Mutating a nanobody against a Gemmataceae mobile element protein

The target is a mobile element protein from Gemmataceae, or possibly one domain of it.

Target sequence: MAKLTFTDAEQQTLHTERFEHPHPRVQQRMEALWLISQGLVYSDAARLSGVSEATVDRYVALYRHGGLDGLRRLHWGKSSVSELVGHKDSLEESFRQNPPQTVAEARQRIQDETGITRGPTQVRAFLKRLSA

Starting nanobody (VHH): DVQLVESGGGSVQAGGSLRLSCAASGRTSGIRIVAWFRQAPGKEREFVVAIRKDTLVTSYADSVKGRFTISVDNAKDTVYLQMNSLKPEDTAVYYCAAWGSYPGSKRPTDYWGLGTQVTVSS

Predicted complex (target, then binder):
Amino acid sequence: MAKLTFTDAEQQTLHTERFEHPHPRVQQRMEALWLISQGLVYSDAARLSGVSEATVDRYVALYRHGGLDGLRRLHWGKSSVSELVGHKDSLEESFRQNPPQTVAEARQRIQDETGITRGPTQVRAFLKRLSA
Amino acid sequence: DVQLVESGGGSVQAGGSLRLSCAASGRTSGIRIVAWFRQAPGKEREFVVAIRKDTLVTSYADSVKGRFTISVDNAKDTVYLQMNSLKPEDTAVYYCAAWGSYPGSKRPTDYWGLGTQVTVSS
């Protein structure tokens, strides 16, 4: 597995958001990767951030997949619909003009246009609401 | 706002001991992790040990486990590194680092001392 490298801007974000982000889960993810950016191996980062090595591996995977935004994403729960509500009008217009042909396309376009990642079930529910 | 002053470096023979101190002064209440790094001539800086001040959880590099011990005196804002069974490969400049945020602020901090030389002769 290639060693993680971070740009200066990414290191600054990790440094800042490990204290300033309002969500404790995101703070924890930022802390673990901040420690890695300082040269600590994964086992040390896990110990100091209070998580397992397996959890650090999952956080690294979040970063490799979605960068810093991947670390910020939280899974949709019952209340996560409120994040999409703030983007509803722009997404509706975008999808009416160029309808996605698959749920996977819709999911990717939502992520690209808003930065929000949602699972297929929630994306299907959103698409159903648009067709009504 | 925070100054870190290392002390306790010096020259010893292999098998000897040294105790390094990292004294913090100023607005230290936002510091959460204190770490020691070292850099030998011609090599990259490497992690040695860290302690999380609120939980006292420690982490040691494999090369120093069982020989080095980190401790903290929160009343004096001082972190100690006891180095036993020293080897020539421990020769380096040892740097103290402190990470956290400014008190009453979300602005993060990244303080480093100037380093203290440790020389271990065979």
């Amino acid at each position: 597995m290639a060693k993680l490298t971070f740009t200066d801007a990414e290191q600054q974000t990790l440094h800042t958001e490990r204290f300033e982000h309002p969500h404790p889960r995101v703070q924890q993810r930022m802390e673990a990767l901040w420690l890695i950016s300082q040269g600590l191996v994964y086992s040390d980062a896990a110990r100091l951030s209070g998580v397992s090595e397996a959890t650090v591996d999952r956080y690294v995977a979040l970063y490799r997949h979605g960068g810093l935004d991947g670390l910020r994403r939280l899974h949709w729960g019952k209340s996560s619909v409120s994040e999409l509500v703030g983007h509803k009008d722009s997404l509706e217009e975008s999808f009416r003009q160029n309808p996605p042909q698959t749920v996977a396309e819709a999911r990717q376009r939502i992520q690209d246009e808003t930065g929000i990642t949602r699972g297929p079930t929630q994306v299907r529910a959103f698409l159903k609401r648009l067709s009504a | 706002d925070v100054q870190l002053v290392e002390s306790g470096g010096g020259s010893v023979q292999a098998g000897g001991s040294l105790r390094l101190s990292c004294a913090a002064s100023g607005r230290t209440s936002g510091i959460r992790i204190v770490a020691w790094f070292r850099q030998a001539p011609g090599k990259e800086r490497e992690f040695v040990v860290a302690i999380r001040k609120d939980t006292l959880v420690t982490s040691y590099a494999d090369s120093v486990k069982g020989r080095f011990t980190i401790s903290v005196d929160n009343a004096k804002d001082t972190v100690y590194l006891q180095m036993n069974s020293l080897k020539p490969e421990d020769t380096a400049v040892y740097y103290c680092a402190a990470w956290g945020s400014y008190p009453g602020s979300k602005r993060p901090t990244d303080y480093w001392g100037l380093g203290t030389q440790v020389t271990v002769s065979s």

Residues are numbered sequentially along each chain, not by an antibody scheme. Every structure and binding outcome here is computed rather than measured.

The starting design sits on a mostly helical surface. In its CDR2 loop, S59 hydrogen-bonds to target D44 and packs against target L48, while A50 meets that same leucine and V57 rests on target R47. Framework F47 covers target L40. In CDR3, W99 lies against target W34, L35 and Q38, P108 and D110 meet target H15, and K106 reaches target E20. Binder S101 and the CDR1 residue R32 both contact target F19.

Each mutant is made from the parent sequence, meaning the best nanobody so far, and is compared with it.

1. S59Y makes predicted affinity fall sharply. The serine fits against target D44 and L48 and hydrogen-bonds to the aspartate, whereas the mutant cannot be placed reliably on the target. Tyrosine also has a hydroxyl, but carries it at the end of a ring that is probably too large for this spot.

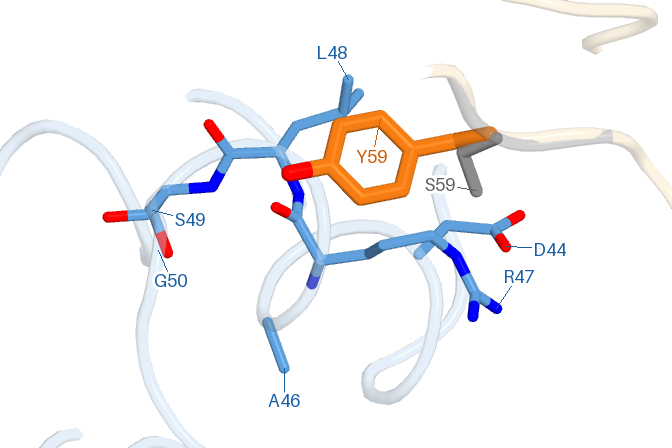
S59Y laid onto the parent's pose near target D44, R47 and L48, with the old side chain gray, the new one orange and target residues blue. In every panel, a dashed line is a polar contact in that particular model; the text follows the consensus of the predictions, so the two can differ.

2. T109Y brings a predicted gain and becomes the parent sequence. The CDR3 threonine only grazes target H15, and the tyrosine just brushes target H15 and R18. New packing appears elsewhere, with binder R32, F37 and F47 meeting target E31, L40 and D44, respectively. The benefit may therefore come from how the whole nanobody settles.

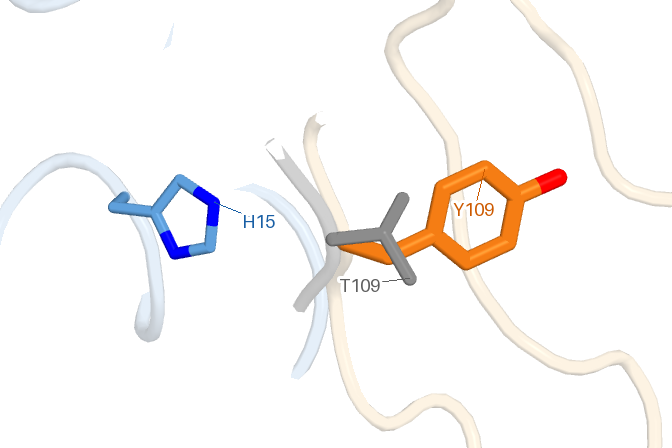
T109Y beside target H15.

3. With T58G/S101N/P108G, predicted binding is much weaker. In the parent, T58 makes a backbone hydrogen bond to target R47, S101 contacts target F19, and P108 nestles among target H15, T16, F19 and E20. No dependable complex emerges for the mutant. The glycines could loosen CDR2 and CDR3, but this result cannot single out one mutation.

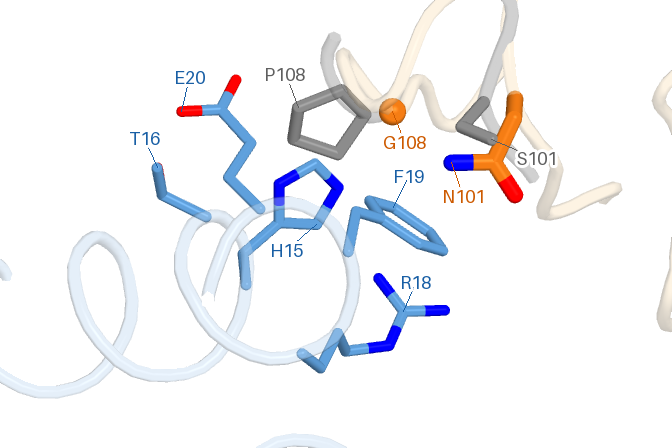
P108G and S101N with target H15, T16, R18, F19 and E20.

4. V57W is expected to hurt badly. The compact CDR2 valine lies against target R47, and with tryptophan the nanobody's position becomes uncertain. Aromatic rings can stack well on arginine, but there may be no room to do so here.

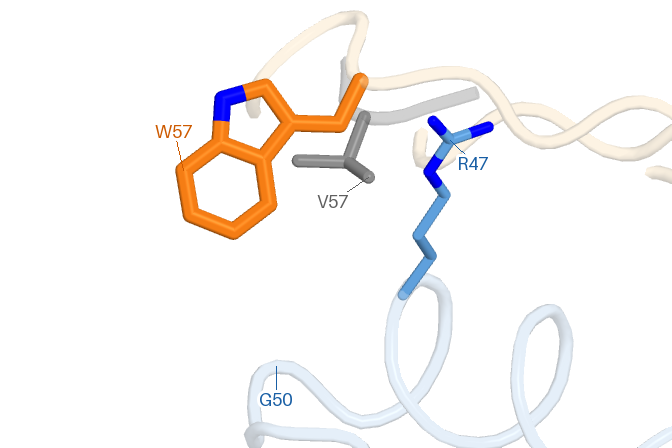
V57W near target R47 and G50.

5. T58D leaves predicted affinity about level, so the parent sequence stays. The hydrogen bond to target R47 survives, as is reasonable for one made through the backbone. Binder R52 gains packing against target L48, while binder R32 loses its packing and salt bridge with target E31, and binder F37 leaves target L40. These shifts may roughly cancel.

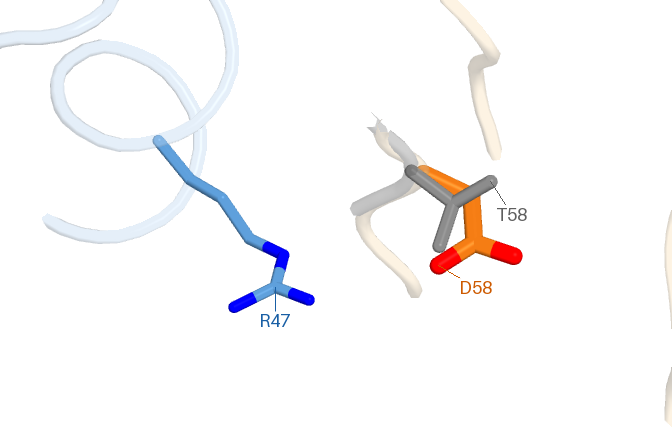
T58D next to target R47.

6. R52K/S59P/G100R produces a large predicted loss. The parent's R52 forms a salt bridge with target E31 and a hydrogen bond to the backbone of target L48. Its S59 bonds to target D44, and its G100 skims target R18 and F19. The mutant has no trustworthy placement. Lysine has fewer hydrogen-bond donors than arginine, proline removes the serine hydroxyl, and arginine adds bulk where glycine has none, so any of them could contribute.

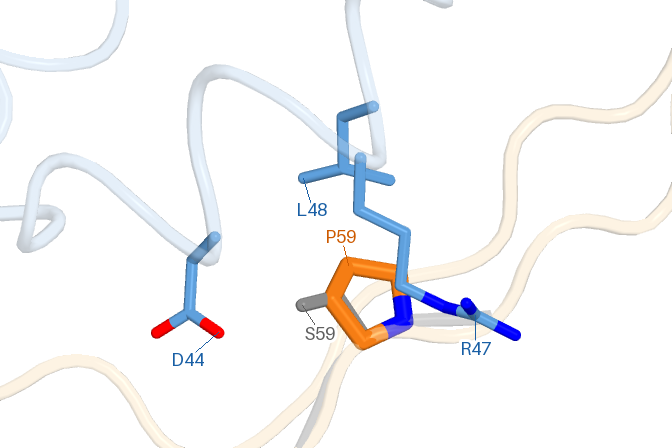
S59P laid onto the parent's pose, with target D44, R47 and L48.

7. S59Q sends predicted affinity steeply down. The serine bonds to target D44 while tucked against target R47 and L48, and the glutamine version finds no clear way to sit. Glutamine can also donate a hydrogen bond, so, taken with S59Y, this suggests that polarity is not enough and the side chain must be short.

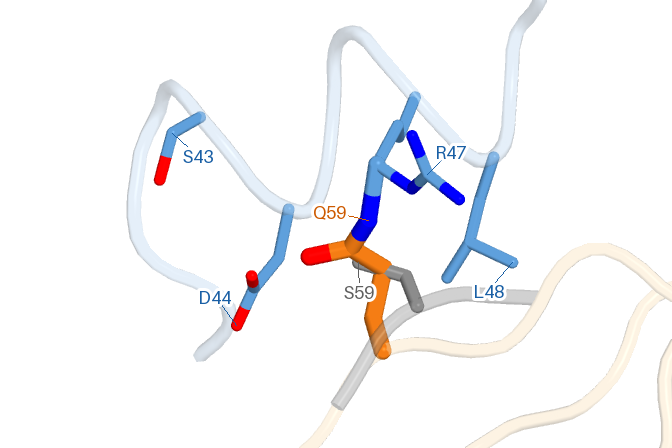
S59Q among target S43, D44, R47 and L48.

8. P108G alone gives a large predicted loss. The proline ring presses against target H15, T16, F19 and E20, whereas glycine keeps only faint contact with H15 and F19. Binder R32, F37 and S59 also lose packing against target E31, L40 and R47, respectively. Lost nonpolar surface and a more flexible CDR3 are both plausible causes, and this mutation could be enough to explain mutant 3.

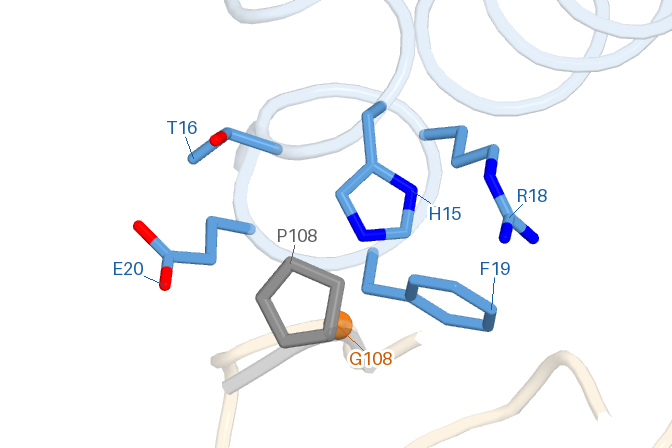
P108G facing target H15, T16, R18, F19 and E20.

9. For T58M/S59N/Y109S, predicted binding is far weaker. The mutations replace the threonine whose backbone bonds to target R47, the serine that bonds to target D44, and the tyrosine near target H15 and R18. The resulting complex is too uncertain to read. Earlier mutants make binder position 59 a suspect, though its effect is not isolated here.

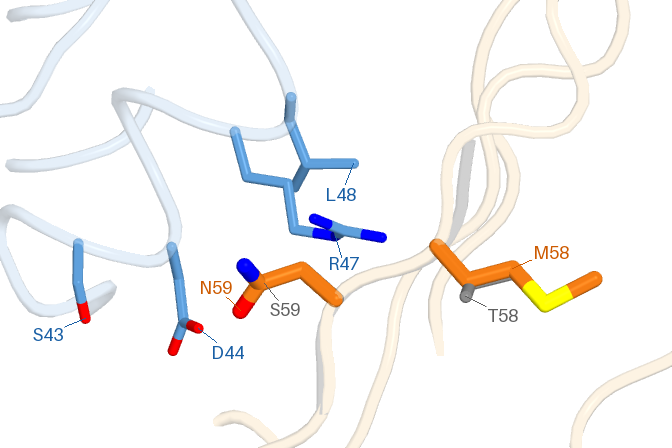
S59N and T58M laid onto the parent's pose, with target S43, D44, R47 and L48.

10. R32F lowers predicted affinity greatly. The CDR1 arginine both packs against target F19 and E31 and forms a salt bridge with the glutamate. With phenylalanine, no convincing arrangement is found. A ring might suit target F19, but it offers nothing to a carboxylate, so charge and reach probably matter here.

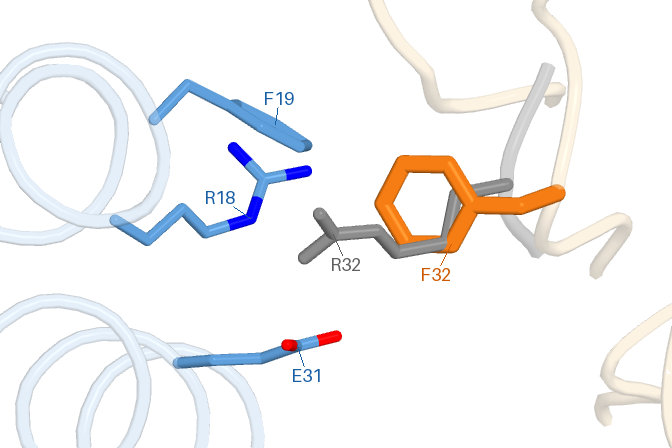
R32F with target R18, F19 and E31.

11. T58D/P108A/D110S raises predicted affinity, and all three mutations enter the parent sequence. Binder D58 keeps the backbone bond to target R47. Binder A108 still packs against target H15 and F19, though no longer against T16 and E20. Binder S110 hydrogen-bonds to target H15, where the aspartate only grazes target H15 and W34. Elsewhere, binder R52 gains packing with target L48, while binder R32 and F37 lose theirs with target E31 and L40. The new hydrogen bond is an appealing explanation, especially as T58D alone changes little, but the credit belongs to the combination.

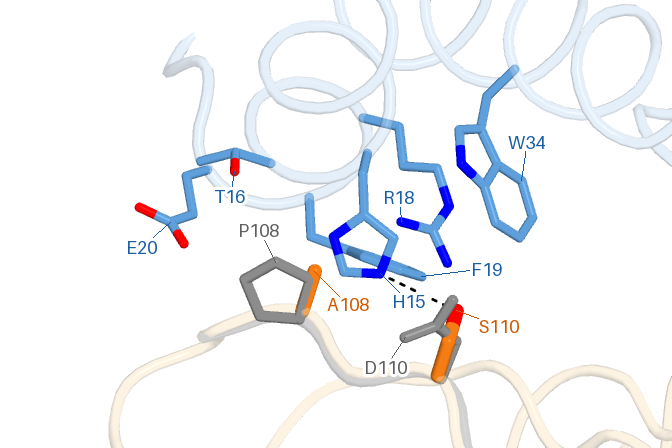
P108A and D110S with target H15, T16, R18, F19, E20 and W34.

12. A108G is expected to hurt. Alanine's packing against target H15 and F19 gives way to glancing contacts with target Q12, H15, T16 and F19. Binder Y109 gains a backbone hydrogen bond to target H15, but binder F37 loses its packing with target Q38. Glycine now trails both proline and alanine, which suggests that this position needs at least a small side chain, for packing or to restrain the loop.

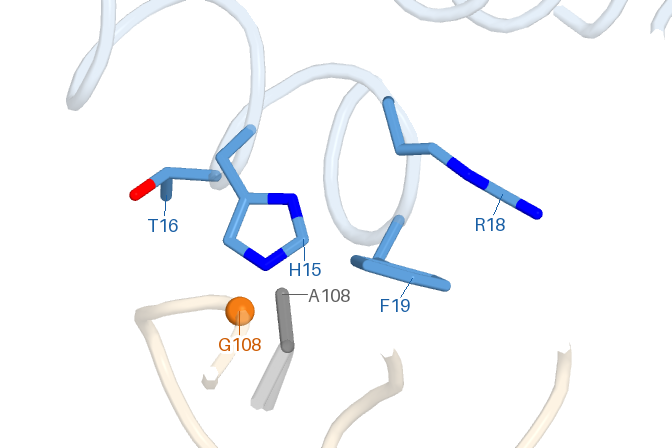
A108G beside target H15, T16, R18 and F19.

13. I33K causes a steep predicted loss. The CDR1 isoleucine makes only marginal contact with target E31 and L35, yet the lysine mutant has no well-defined position on the target. Those contacts do not explain so large an effect. Perhaps the isoleucine supports the nanobody's own loops in a way that a charged residue cannot.

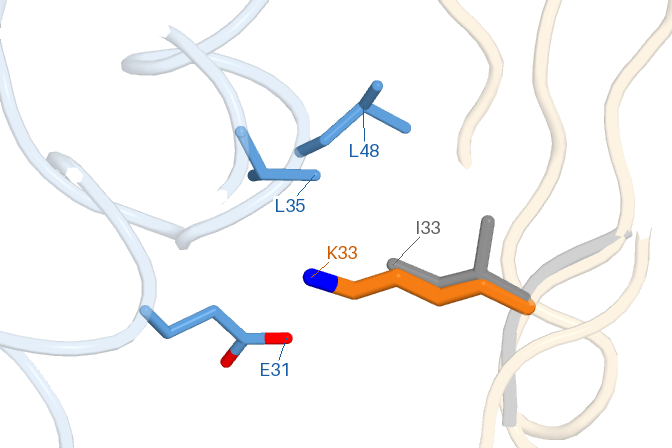
I33K laid onto the parent's pose, with target E31, L35 and L48.

14. With S101N, predicted binding is stronger, and the mutation is carried forward. Serine and asparagine both lie against target F19, and binder F37 loses packing with target Q38, so the contacts offer no clear reason. The same mutation is part of mutant 3, a reminder that a group's result says little about each member.

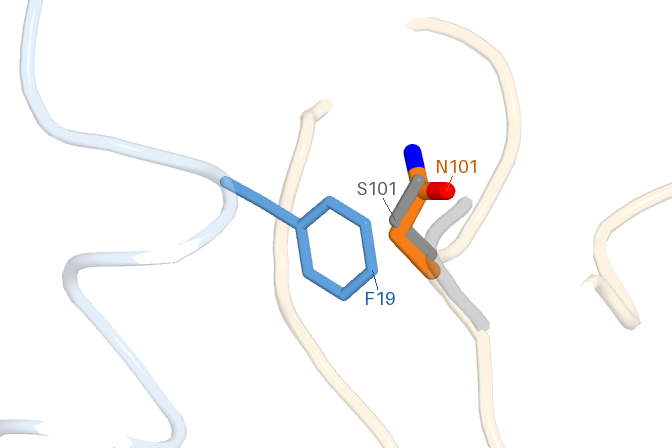
S101N next to target F19.

15. S110K makes predicted affinity fall a long way. In the current parent, the serine only lightly touches target H15, and the lysine mutant cannot be positioned with confidence. A long, positively charged side chain may fit poorly where the shorter aspartate and serine are accommodated.

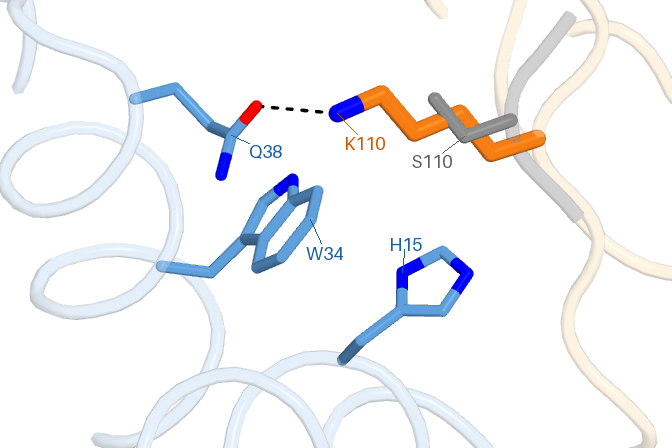
S110K near target H15, W34 and Q38.

The best design is mutant 14, which carries T58D/S101N/P108A/T109Y/D110S. Its predicted binding is much stronger than the starting design's, and its interface is modelled with confidence.

Final sequence: DVQLVESGGGSVQAGGSLRLSCAASGRTSGIRIVAWFRQAPGKEREFVVAIRKDTLVDSYADSVKGRFTISVDNAKDTVYLQMNSLKPEDTAVYYCAAWGNYPGSKRAYSYWGLGTQVTVSS

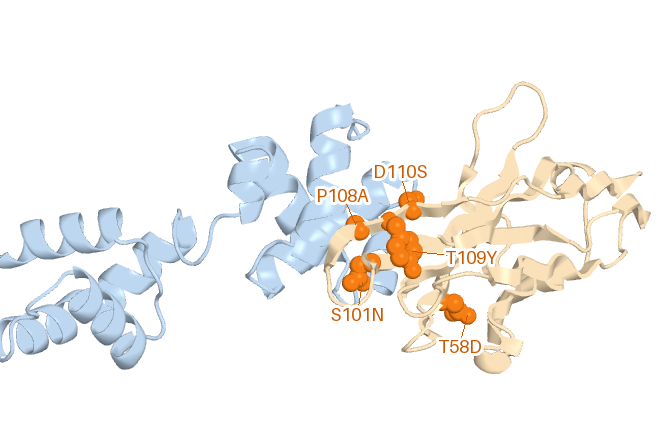
The final complex, with the target pale blue, the binder pale orange and side chains that differ from the start as orange spheres.

Against this target, the predictions favor compact CDR2 residues beside target D44, R47 and L48: serine at binder position 59 to bond with the aspartate, and valine at 57. Binder position 58 bonds through its backbone and accepts threonine or aspartate, the latter also forming a salt bridge with target R47 in the final model. Arginine is favored over phenylalanine at binder position 32, near target F19 and E31. Binder R52 pairs with target E31, and binder F47, A50 and W99 supply nonpolar packing, though none of these four is tested alone.

Along target H15 and F19, the predictions favor a CDR3 with asparagine at 101, alanine or proline at 108, tyrosine at 109 and a short polar residue at 110. They argue against glycine at binder position 108, lysine at 33 or 110, tryptophan at 57, and longer side chains at 59.